Substitutions in a nanobody against a possible adhesin/hemolysin

The target is a possible adhesin/hemolysin from Eubacteriales, perhaps one domain of it: MFESALGYNKSNADVLMKQIYDKLSKSGAIVGKLDQYGQRYTVDMLIEGVNGKVATVRTGWILKTGSNIPELTTIYVK

The starting nanobody, numbered sequentially along the chain: QVQLVESGGGSVQAGGSLRLSCAASGSVSSISSMAWFRQAPGKGREGVAVISLSTYYADAVKGRFTISQDNAKNTLYLQMNSLKPEDTAMYYCAASEAYIVSGSFDLEDWYDYWGQGTQVTVSS

Modelled complex:
Amino acid sequence: MFESALGYNKSNADVLMKQIYDKLSKSGAIVGKLDQYGQRYTVDMLIEGVNGKVATVRTGWILKTGSNIPELTTIYVK
Amino acid sequence: QVQLVESGGGSVQAGGSLRLSCAASGSVSSISSMAWFRQAPGKGREGVAVISLSTYYADAVKGRFTISQDNAKNTLYLQMNSLKPEDTAMYYCAASEAYIVSGSFDLEDWYDYWGQGTQVTVSS
């Protein structure tokens, strides 16, 4: 769970989101499934918790059919 | 593993209300998101609502349905008001270990656990 691992929850999720977006440009994307909704990617990154701990976080992204802007869809602690 | 069991389905006249419940058991601390899906006869399964870091609704139910949860009881709810015949479907509870942070919450492969469904029938 994000809260026990890194101290993130609904009340401070903005801090997590900012860190994810800040690190996106420095992280490699792995090409995933292509389906009727678009092209999916995963990006693994090290995320620093508000509790001082660090964990690998898998972020899921989709480039919707017809779009040139990837959208964050899922966030998962490995 | 997580088990999900829906209840609260039934028959109601158009304009009526129903409240669905989904009880979660097992490794419930691993759940980060819970959602309702529905499947009308002869159609694919579609997302209705999700509660995660944010709450999202399908356009067809906005303003009529409210998703909520009681963490003390590990129970997800769907309050369905102003029901229409087109809301007739089998309603499924779903759960994910990931946070769902997109309005595209209706992608079934984001969800790790599924209930067996509860039937909702709205007569005109």
């Amino acid at each position: 769970m994000f809260e026990s691992a890194l101290g993130y929850n609904k009340s401070n999720a903005d801090v997590l989101m900012k860190q994810i977006y800040d690190k996106l440009s420095k992280s490699g994307a792995i090409v995933g499934k292509l389906d009727q909704y678009g092209q999916r990617y995963t990006v693994d990154m090290l995320i620093e918790g508000v509790n001082g701990k660090v964990a690998t976080v898998r972020t899921g992204w989709i480039l919707k059919t017809g779009s040139n802007i990837p959208e964050l869809t899922t966030i998962y602690v490995k | 593993q997580v088990q999900l069991v829906e209840s609260g389905g039934g028959s109601v006249q158009a304009g009526g209300s129903l409240r669905l419940s989904c009880a979660a058991s097992g490794s419930v601390s691993s759940i980060s998101s819970m959602a309702w899906f529905r499947q009308a006869p002869g159609k694919g399964r579609e997302g209705v609502a999700v509660i995660s870091l944010s709450t999202y609704y399908a356009d067809a139910v906005k303003g009529r349905f409210t998703i909520s949860q009681d963490n003390a009881k590990n129970t997800l709810y769907l309050q369905m008001n102003s029901l229409k015949p087109e809301d007739t479907a089998m309603y499924y509870c779903a759960a994910s270990e990931a946070y769902i942070v997109s309005g595209s919450f209706d992608l079934e492969d984001w969800y790790d656990y599924w209930g067996q469904g509860t039937q909702v029938t709205v007569s005109s």

All structures and binding changes here are computed predictions, and none has been confirmed by measurement.

The first design, S102T with S104Y, seems to enhance predicted affinity greatly. Both positions lie in the binder's CDR3, where neither serine holds a lasting contact. Thr102 now rests against the target's Thr73, while Tyr104 reaches the target's Tyr37 and Lys64 and hydrogen-bonds to the lysine. The binder's Asp106 also gains a hydrogen bond to Tyr37. The larger side chains probably cover surface that serine leaves bare, though their shares of the gain cannot be separated. This design becomes the incumbent.

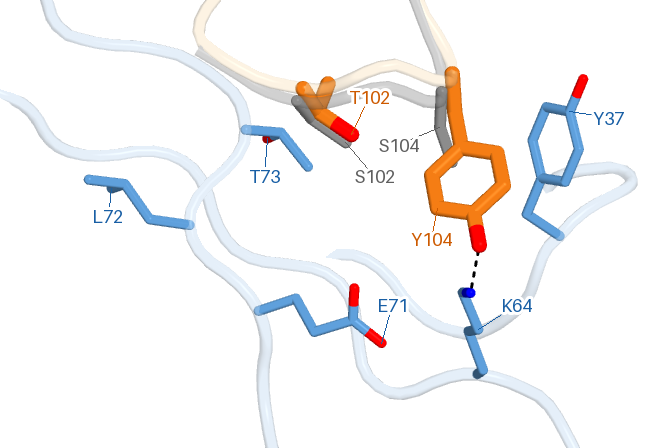
S104Y and S102T beside target Tyr37, Lys64, Glu71, Leu72 and Thr73, with old side chains gray, new ones orange and target residues blue. Only one of the repeated predictions is pictured each time, with dashes for its possible hydrogen bonds; a bond that most other predictions lack is treated as absent in the text.

Next we try S32I with D106L; binding drops, per the model. In CDR1, Ile32 only brushes the target's Phe2 and Glu3, much as serine brushes Met1. In CDR3, Leu106 cannot make the aspartate's hydrogen bond to target Tyr37 and finds no replacement. The binder shifts, and its Tyr104 also leaves Tyr37. Giving up a polar contact for hydrophobic bulk with little to bury may explain the loss. The incumbent stays.

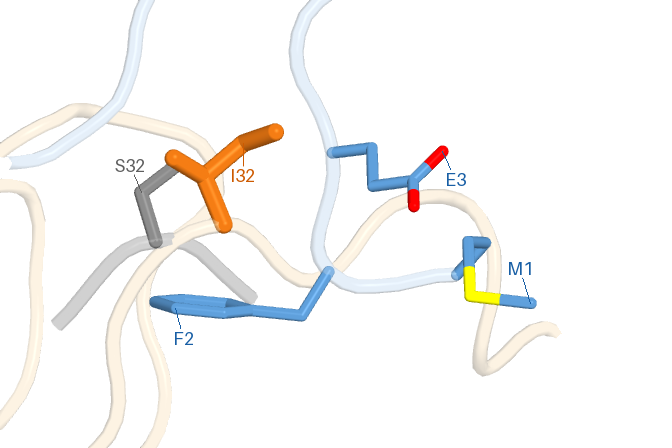
S32I beside target Met1, Phe2 and Glu3.

Swapped into the incumbent, E97R and L107P, both in CDR3, sharply impair predicted binding. Arg97 keeps the contact with target Tyr76 and adds a hydrogen bond to it. Pro107, however, lies against the target's Arg40, whereas leucine covers Asp35 and Tyr37. The binder moves, losing its Asp106 hydrogen bond to Tyr37 and its Asp109 salt bridge to Arg40, although Asp106 now pairs with that arginine. Proline restricts the backbone and may force this rearrangement. Neither substitution is kept.

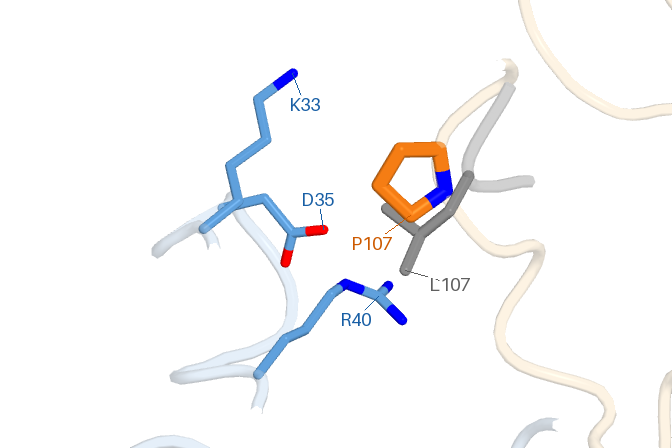
L107P, with the old binder laid onto the new pose, beside target Lys33, Asp35 and Arg40.

The pair E97K and W110F appears beneficial to binding in the prediction. The contacts change little: Lys97 lies on target Tyr76 as glutamate does, and Phe110, also in CDR3, covers target Thr73 and Thr74 as tryptophan does. The binder's Ala98 picks up a contact with Tyr76. The smaller ring evidently suffices for the two threonines, but the contacts do not say whether ring size or charge reversal matters more. Both substitutions enter the incumbent.

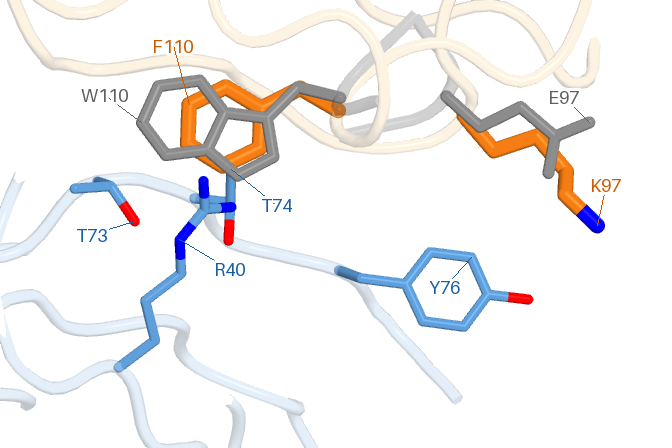
W110F and E97K beside target Arg40, Thr73, Thr74 and Tyr76.

I'd call L53V with D109L a heavy loser for predicted binding. No reliable placement of the binder emerges, so we can reason only from what is removed. Leu53, in CDR2, touches the target's Asn9 and helical Ala13, which a shorter valine might not reach. Asp109, in CDR3, forms salt bridges with target Lys33 and Arg40, and leucine offers these charges no partner. We keep the incumbent.

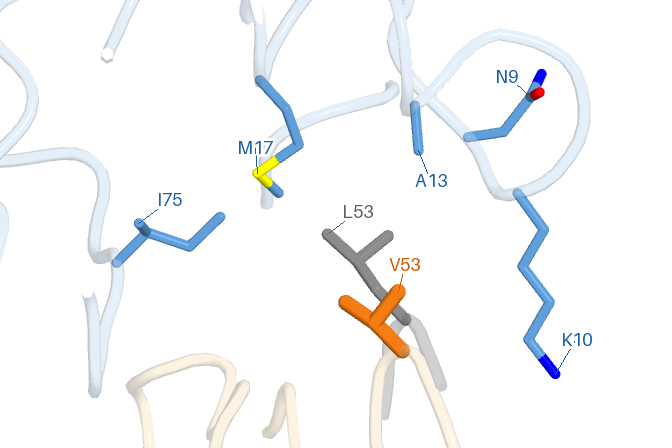
L53V beside target Asn9, Lys10, Ala13, Met17 and Ile75.

Within the binder's CDR1 and CDR2, S30A and S52E strongly disfavor modelled binding. Position 30 has no stable contact either way. Ser52 grazes the target's Lys10, but Glu52 forms no salt bridge with it, or any other lasting contact. Farther off, the binder's Val101 loses target Met17 and Ile75, and its Thr102 loses Thr73. The local contacts do not explain so large an effect, and the design is dropped.

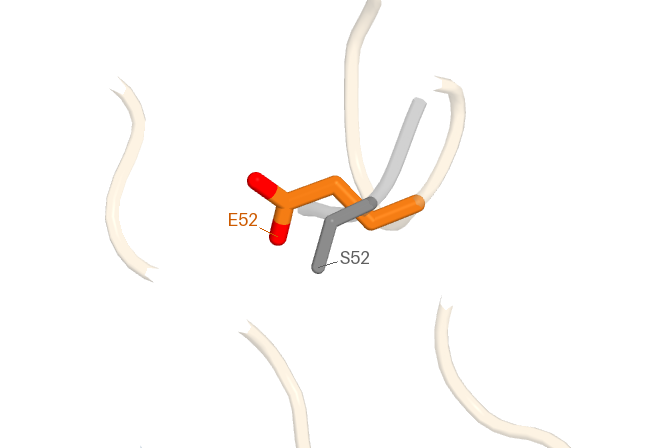
S52E, with no target residue close enough to be drawn.

I100Y with D109Y seems to diminish predicted affinity severely. Again the binder cannot be placed with confidence. Ile100, in CDR3, only skims target Thr73 and Thr74, while Asp109 pairs with target Lys33 and Arg40. Two designs that remove this carboxylate have now fared alike, which suggests that the basic patch needs an acidic partner, although each carries a second substitution. The incumbent stands.

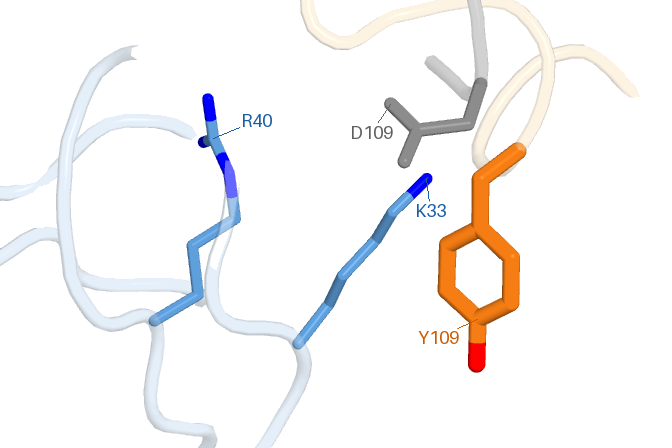
D109Y beside target Lys33 and Arg40.

We try Y99R with Y104V; binding falls steeply, per the model. In CDR3, Arg99 retains the backbone hydrogen bond to target Ile75, but its side chain moves from Ile75 to Phe2. Val104 touches target Tyr37 and gives up the tyrosine's hydrogen bonds to Lys64 and Glu71. The binder's Ala98 and Val101 also lose target Tyr76 and Met17, respectively. A charge among nonpolar residues at 99 and a short nonpolar group at 104 could each be costly. Both are discarded.

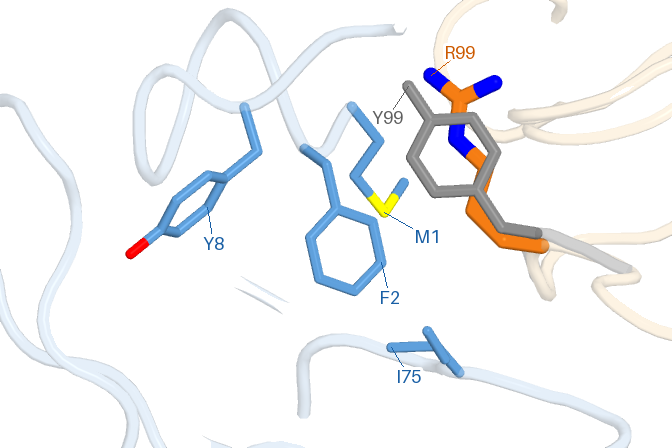
Y99R beside target Met1, Phe2, Tyr8 and Ile75.

Placed in the incumbent, T102Q and Y104D are predicted to impair binding. Gln102 loses the threonine's contact with target Thr73, and Asp104 settles near Thr73 instead of bonding to Lys64 and Glu71. The binder's Val101 comes away from target Met17 and Ile75, and the salt bridge from Asp109 to target Arg40 goes too. A compact threonine may fit beside this target strand better than a long, flexible glutamine. The incumbent is unchanged.

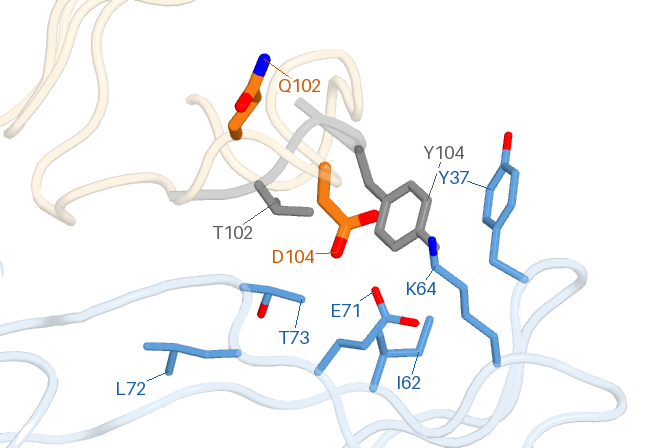
Y104D and T102Q beside target Tyr37, Ile62, Lys64, Glu71, Leu72 and Thr73.

Y99F with F110D appears highly detrimental to modelled binding. Phe99 preserves the backbone hydrogen bond to target Ile75 and leans on Phe2. Asp110 keeps only Thr74 of the two target threonines under the ring. The binder's Val101 gains Thr74, but Thr102 loses Thr73 and Asp109 loses its bridge to Arg40. Replacing a broad ring with a small charged group is the more drastic change, and so the likelier cause. We carry neither forward.

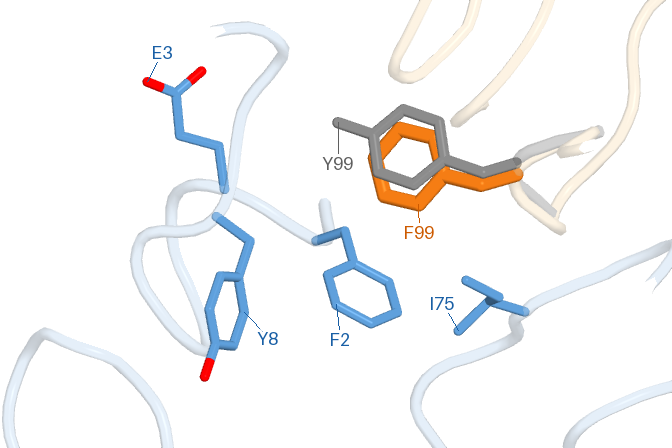
Y99F beside target Phe2, Glu3, Tyr8 and Ile75.

I'd call S29D with Y99M neutral for predicted binding. Asp29, in CDR1, only grazes target Met1, where serine has no lasting contact. Met99 lies against target Phe2 and Ile75 and keeps the backbone hydrogen bond, while the binder's Ala98 loses target Tyr76. A flexible nonpolar side chain can apparently stand in for the ring at 99. With no gain, the incumbent remains.

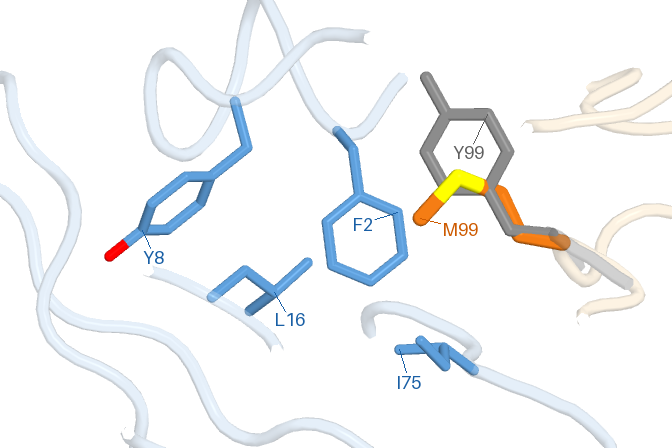
Y99M beside target Phe2, Tyr8, Leu16 and Ile75.

Within CDR3, Y104D and L107N have little net influence on computed binding. This time Asp104 forms a salt bridge with target Lys64, which may compensate for the tyrosine's lost contacts. Asn107 scarcely reaches target Arg40, whereas leucine rests on Tyr37 and Arg40, and the binder's Asp109 loses its Arg40 bridge. Notice that the same aspartate at 104 makes different contacts with a different companion substitution. The incumbent is retained.

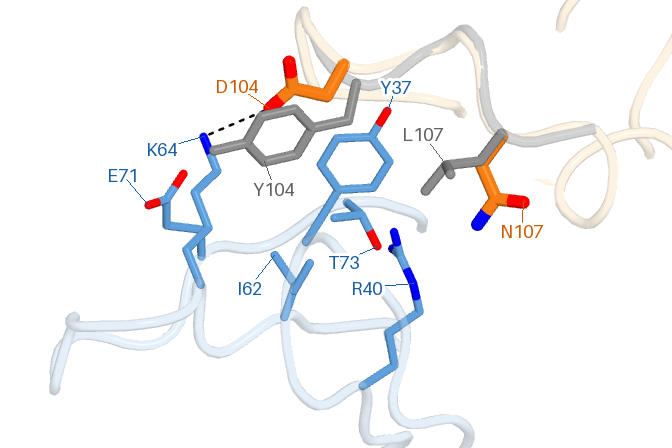
Y104D and L107N beside target Tyr37, Arg40, Ile62, Lys64, Glu71 and Thr73.

Y99A with Y104M seems to leave predicted affinity intact. Even alanine at 99 touches target Phe2 and holds the backbone hydrogen bond to Ile75, though its neighbor Ala98 loses target Tyr76. Met104 trades the tyrosine's hydrogen bonds for nonpolar contact with target Ile62 and Lys64, whose long carbon chain offers a surface to lie against. Neither position appears to require a ring, but the incumbent stays.

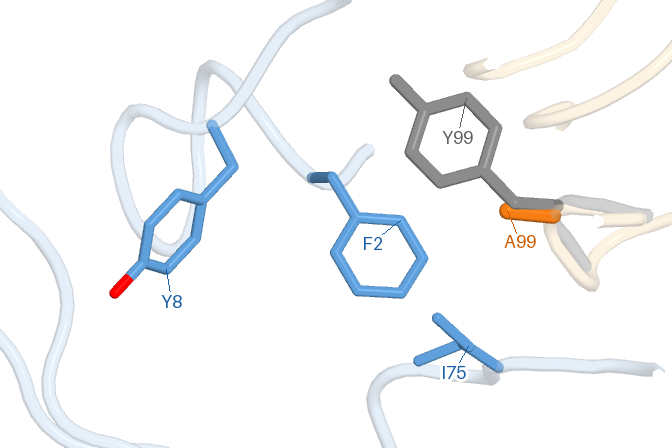
Y99A beside target Phe2, Tyr8 and Ile75.

We try D109E with F110Y; binding holds roughly steady, per the model. Glu109 keeps the salt bridges to target Lys33 and Arg40, though it comes close to the like-charged Asp35. Tyr110 stays on target Thr74 and gives up Thr73. Preserving the acid and the aromatic ring probably explains why this pair is tolerated. It does not displace the incumbent.

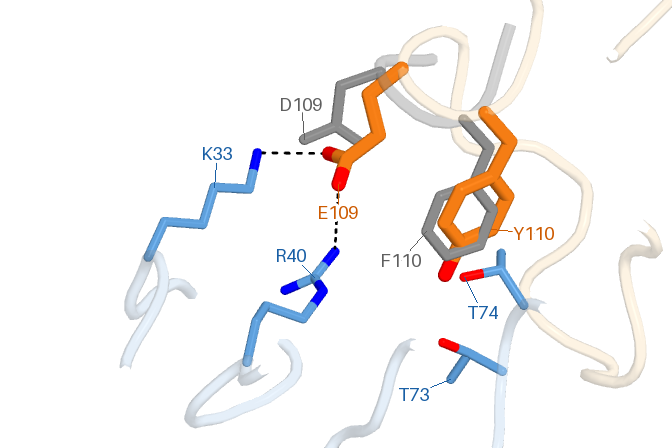
D109E and F110Y beside target Lys33, Arg40, Thr73 and Thr74.

Swapped into the incumbent's CDR3, A98T and D109S badly impair predicted binding. Thr98 touches target Tyr76 as alanine does, but the adjacent Lys97 loses that contact. Ser109 offers a hydrogen bond to target Arg40 in place of salt bridges to both Lys33 and Arg40. Taken with leucine, tyrosine and glutamate at 109, this suggests that polarity is not enough and the negative charge matters. The design is set aside.

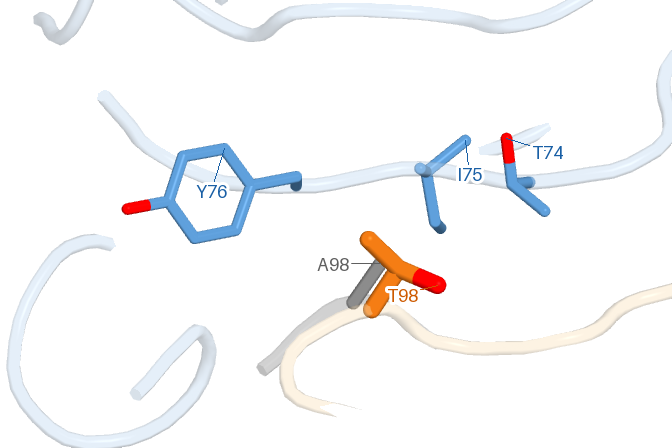
A98T beside target Thr74, Ile75 and Tyr76.

Y99F with G103K appears beneficial to modelled binding. Phe99 keeps the backbone hydrogen bond and now nestles against target Phe2, Ser4 and Ile75. Lys103, in CDR3, has no lasting target contact, just like the glycine. Elsewhere the binder's Thr55 hydrogen-bonds to target Lys10, and Asp106 and Leu107 gain contact with target Tyr37 and Asp35, respectively. The nonpolar ring may suit its surroundings, or replacing glycine may steady the loop. Since Phe99 is tolerated here, F110D looks more responsible for the loss in their shared design. This becomes the incumbent.

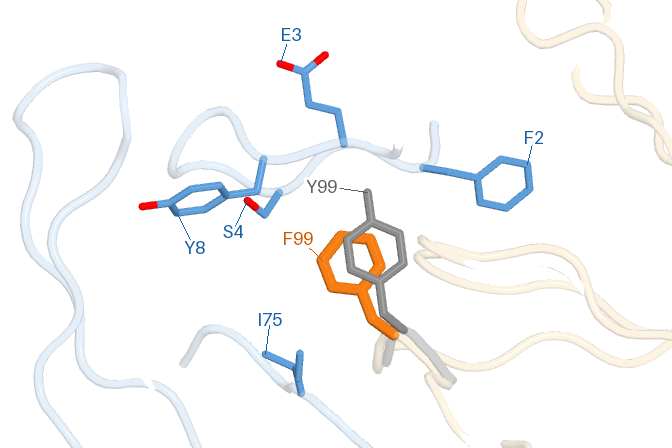
Y99F beside target Phe2, Glu3, Ser4, Tyr8 and Ile75.

I'd call V101Y with L107H a loser by a wide margin for predicted binding. Val101, in CDR3, fits among target Met17, Leu72, Thr73 and Ile75. Tyrosine keeps only the Met17 contact and the backbone hydrogen bond to Thr73, suggesting that it is too large for the space. His107 holds target Tyr37 and hydrogen-bonds to Arg40, but leaves Asp35 and Gln36. The binder's Tyr104 also loses target Ile62, and Asp106 no longer lies against Tyr37. We keep the incumbent.

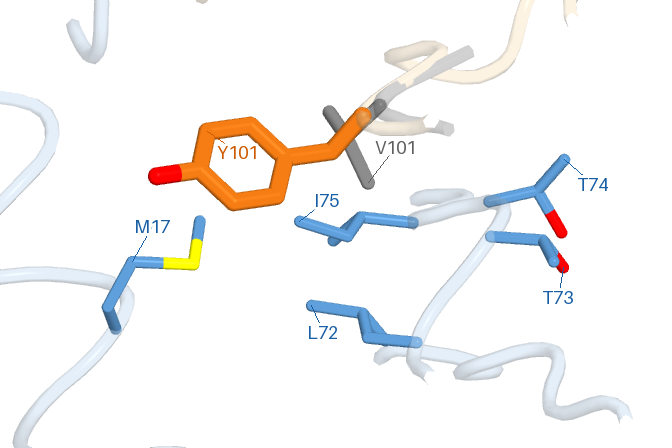
V101Y beside target Met17, Leu72, Thr73, Thr74 and Ile75.

Within CDR3, L107N and F110D disfavor computed binding. Asn107 leaves target Asp35, Gln36 and Tyr37 for Arg40 and a hydrogen bond to Lys33. Asp110 touches only target Thr74, whereas phenylalanine also spans Arg40 and Thr73. The binder's Ile31, Thr55 and Tyr104 lose target Phe2, Lys10 and Ile62, respectively. Because L107N has appeared in a neutral design and F110D only in poorer ones, the missing ring is the stronger suspect. Neither is adopted.

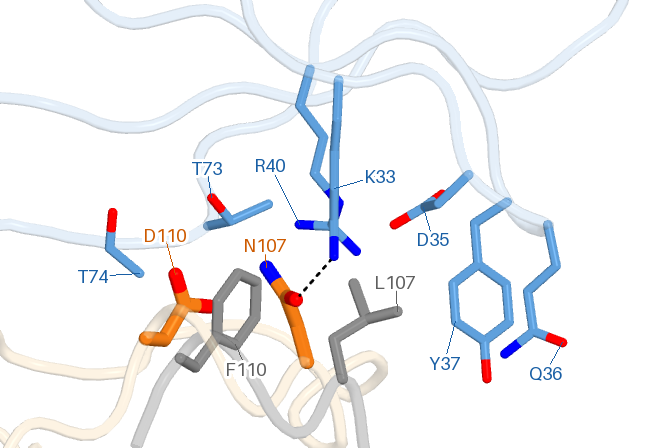
L107N and F110D beside target Lys33, Asp35, Gln36, Tyr37, Arg40, Thr73 and Thr74.

F99G with Y104F seems to diminish predicted affinity greatly. No dependable complex emerges. Glycine removes the side chain that meets target Phe2, Ser4 and Ile75, and phenylalanine at 104 cannot hydrogen-bond to target Lys64. Yet alanine and methionine are tolerated at these positions in an earlier incumbent, so the lost contacts alone are a weak explanation. Glycine may instead loosen the backbone that pairs with Ile75. The incumbent stands.

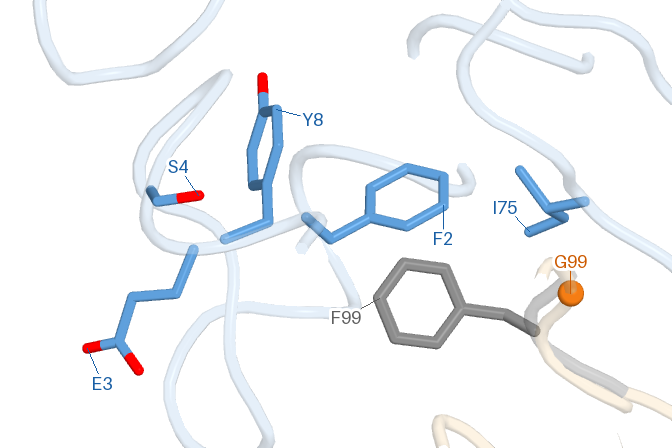
F99G beside target Phe2, Glu3, Ser4, Tyr8 and Ile75.

The best design overall is therefore the one that adds Y99F and G103K to the earlier S102T, S104Y, E97K and W110F. All six substitutions lie in CDR3. Its interface is modelled with confidence, and it is predicted to bind far better than the starting nanobody.

Its sequence is: QVQLVESGGGSVQAGGSLRLSCAASGSVSSISSMAWFRQAPGKGREGVAVISLSTYYADAVKGRFTISQDNAKNTLYLQMNSLKPEDTAMYYCAASKAFIVTKYFDLEDFYDYWGQGTQVTVSS

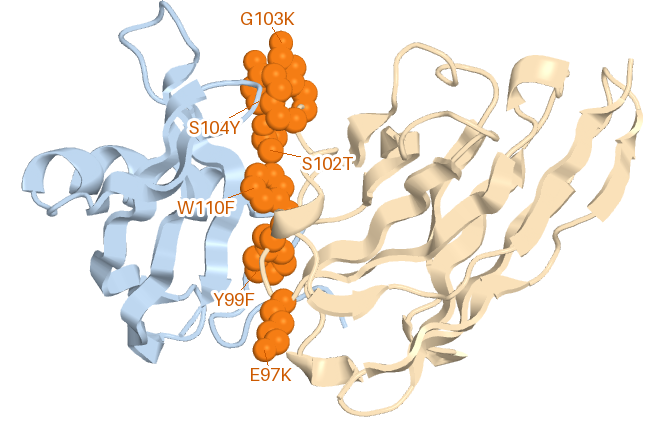
The whole final complex, with the target pale blue, the binder pale orange and side chains that differ from the start as orange spheres.

The predictions favor a binder whose CDR3 runs along the target strand from Leu72 to Tyr76, with backbone hydrogen bonds from binder position 99 to Ile75 and from 101 to Thr73. They favor an uncharged side chain at 99, with phenylalanine in the best design, a compact valine at 101, and threonine at 102. Binder Lys97 and Ala98 cover target Tyr76. Position 104 does well with tyrosine, though methionine and, in one setting, aspartate also engage target Lys64. Around target Tyr37 the preferred binder residues are Asp106 and Leu107. Position 109 appears to need an acid facing target Lys33 and Arg40, and 110 an aromatic ring over the target's threonines. Outside CDR3, binder Ile31 and Met34 meet the target's first two residues, Leu53 meets Asn9 and Ala13, and Thr55 bonds to Lys10.

The predictions weigh most consistently against removing the charge at binder position 109 or putting aspartate at 110. They also discourage glycine or arginine at 99, a bulky ring at 101, leucine at 106, proline or histidine at 107, and shortening Leu53 or placing glutamate at 52, although each of these warnings rests on one design with two substitutions.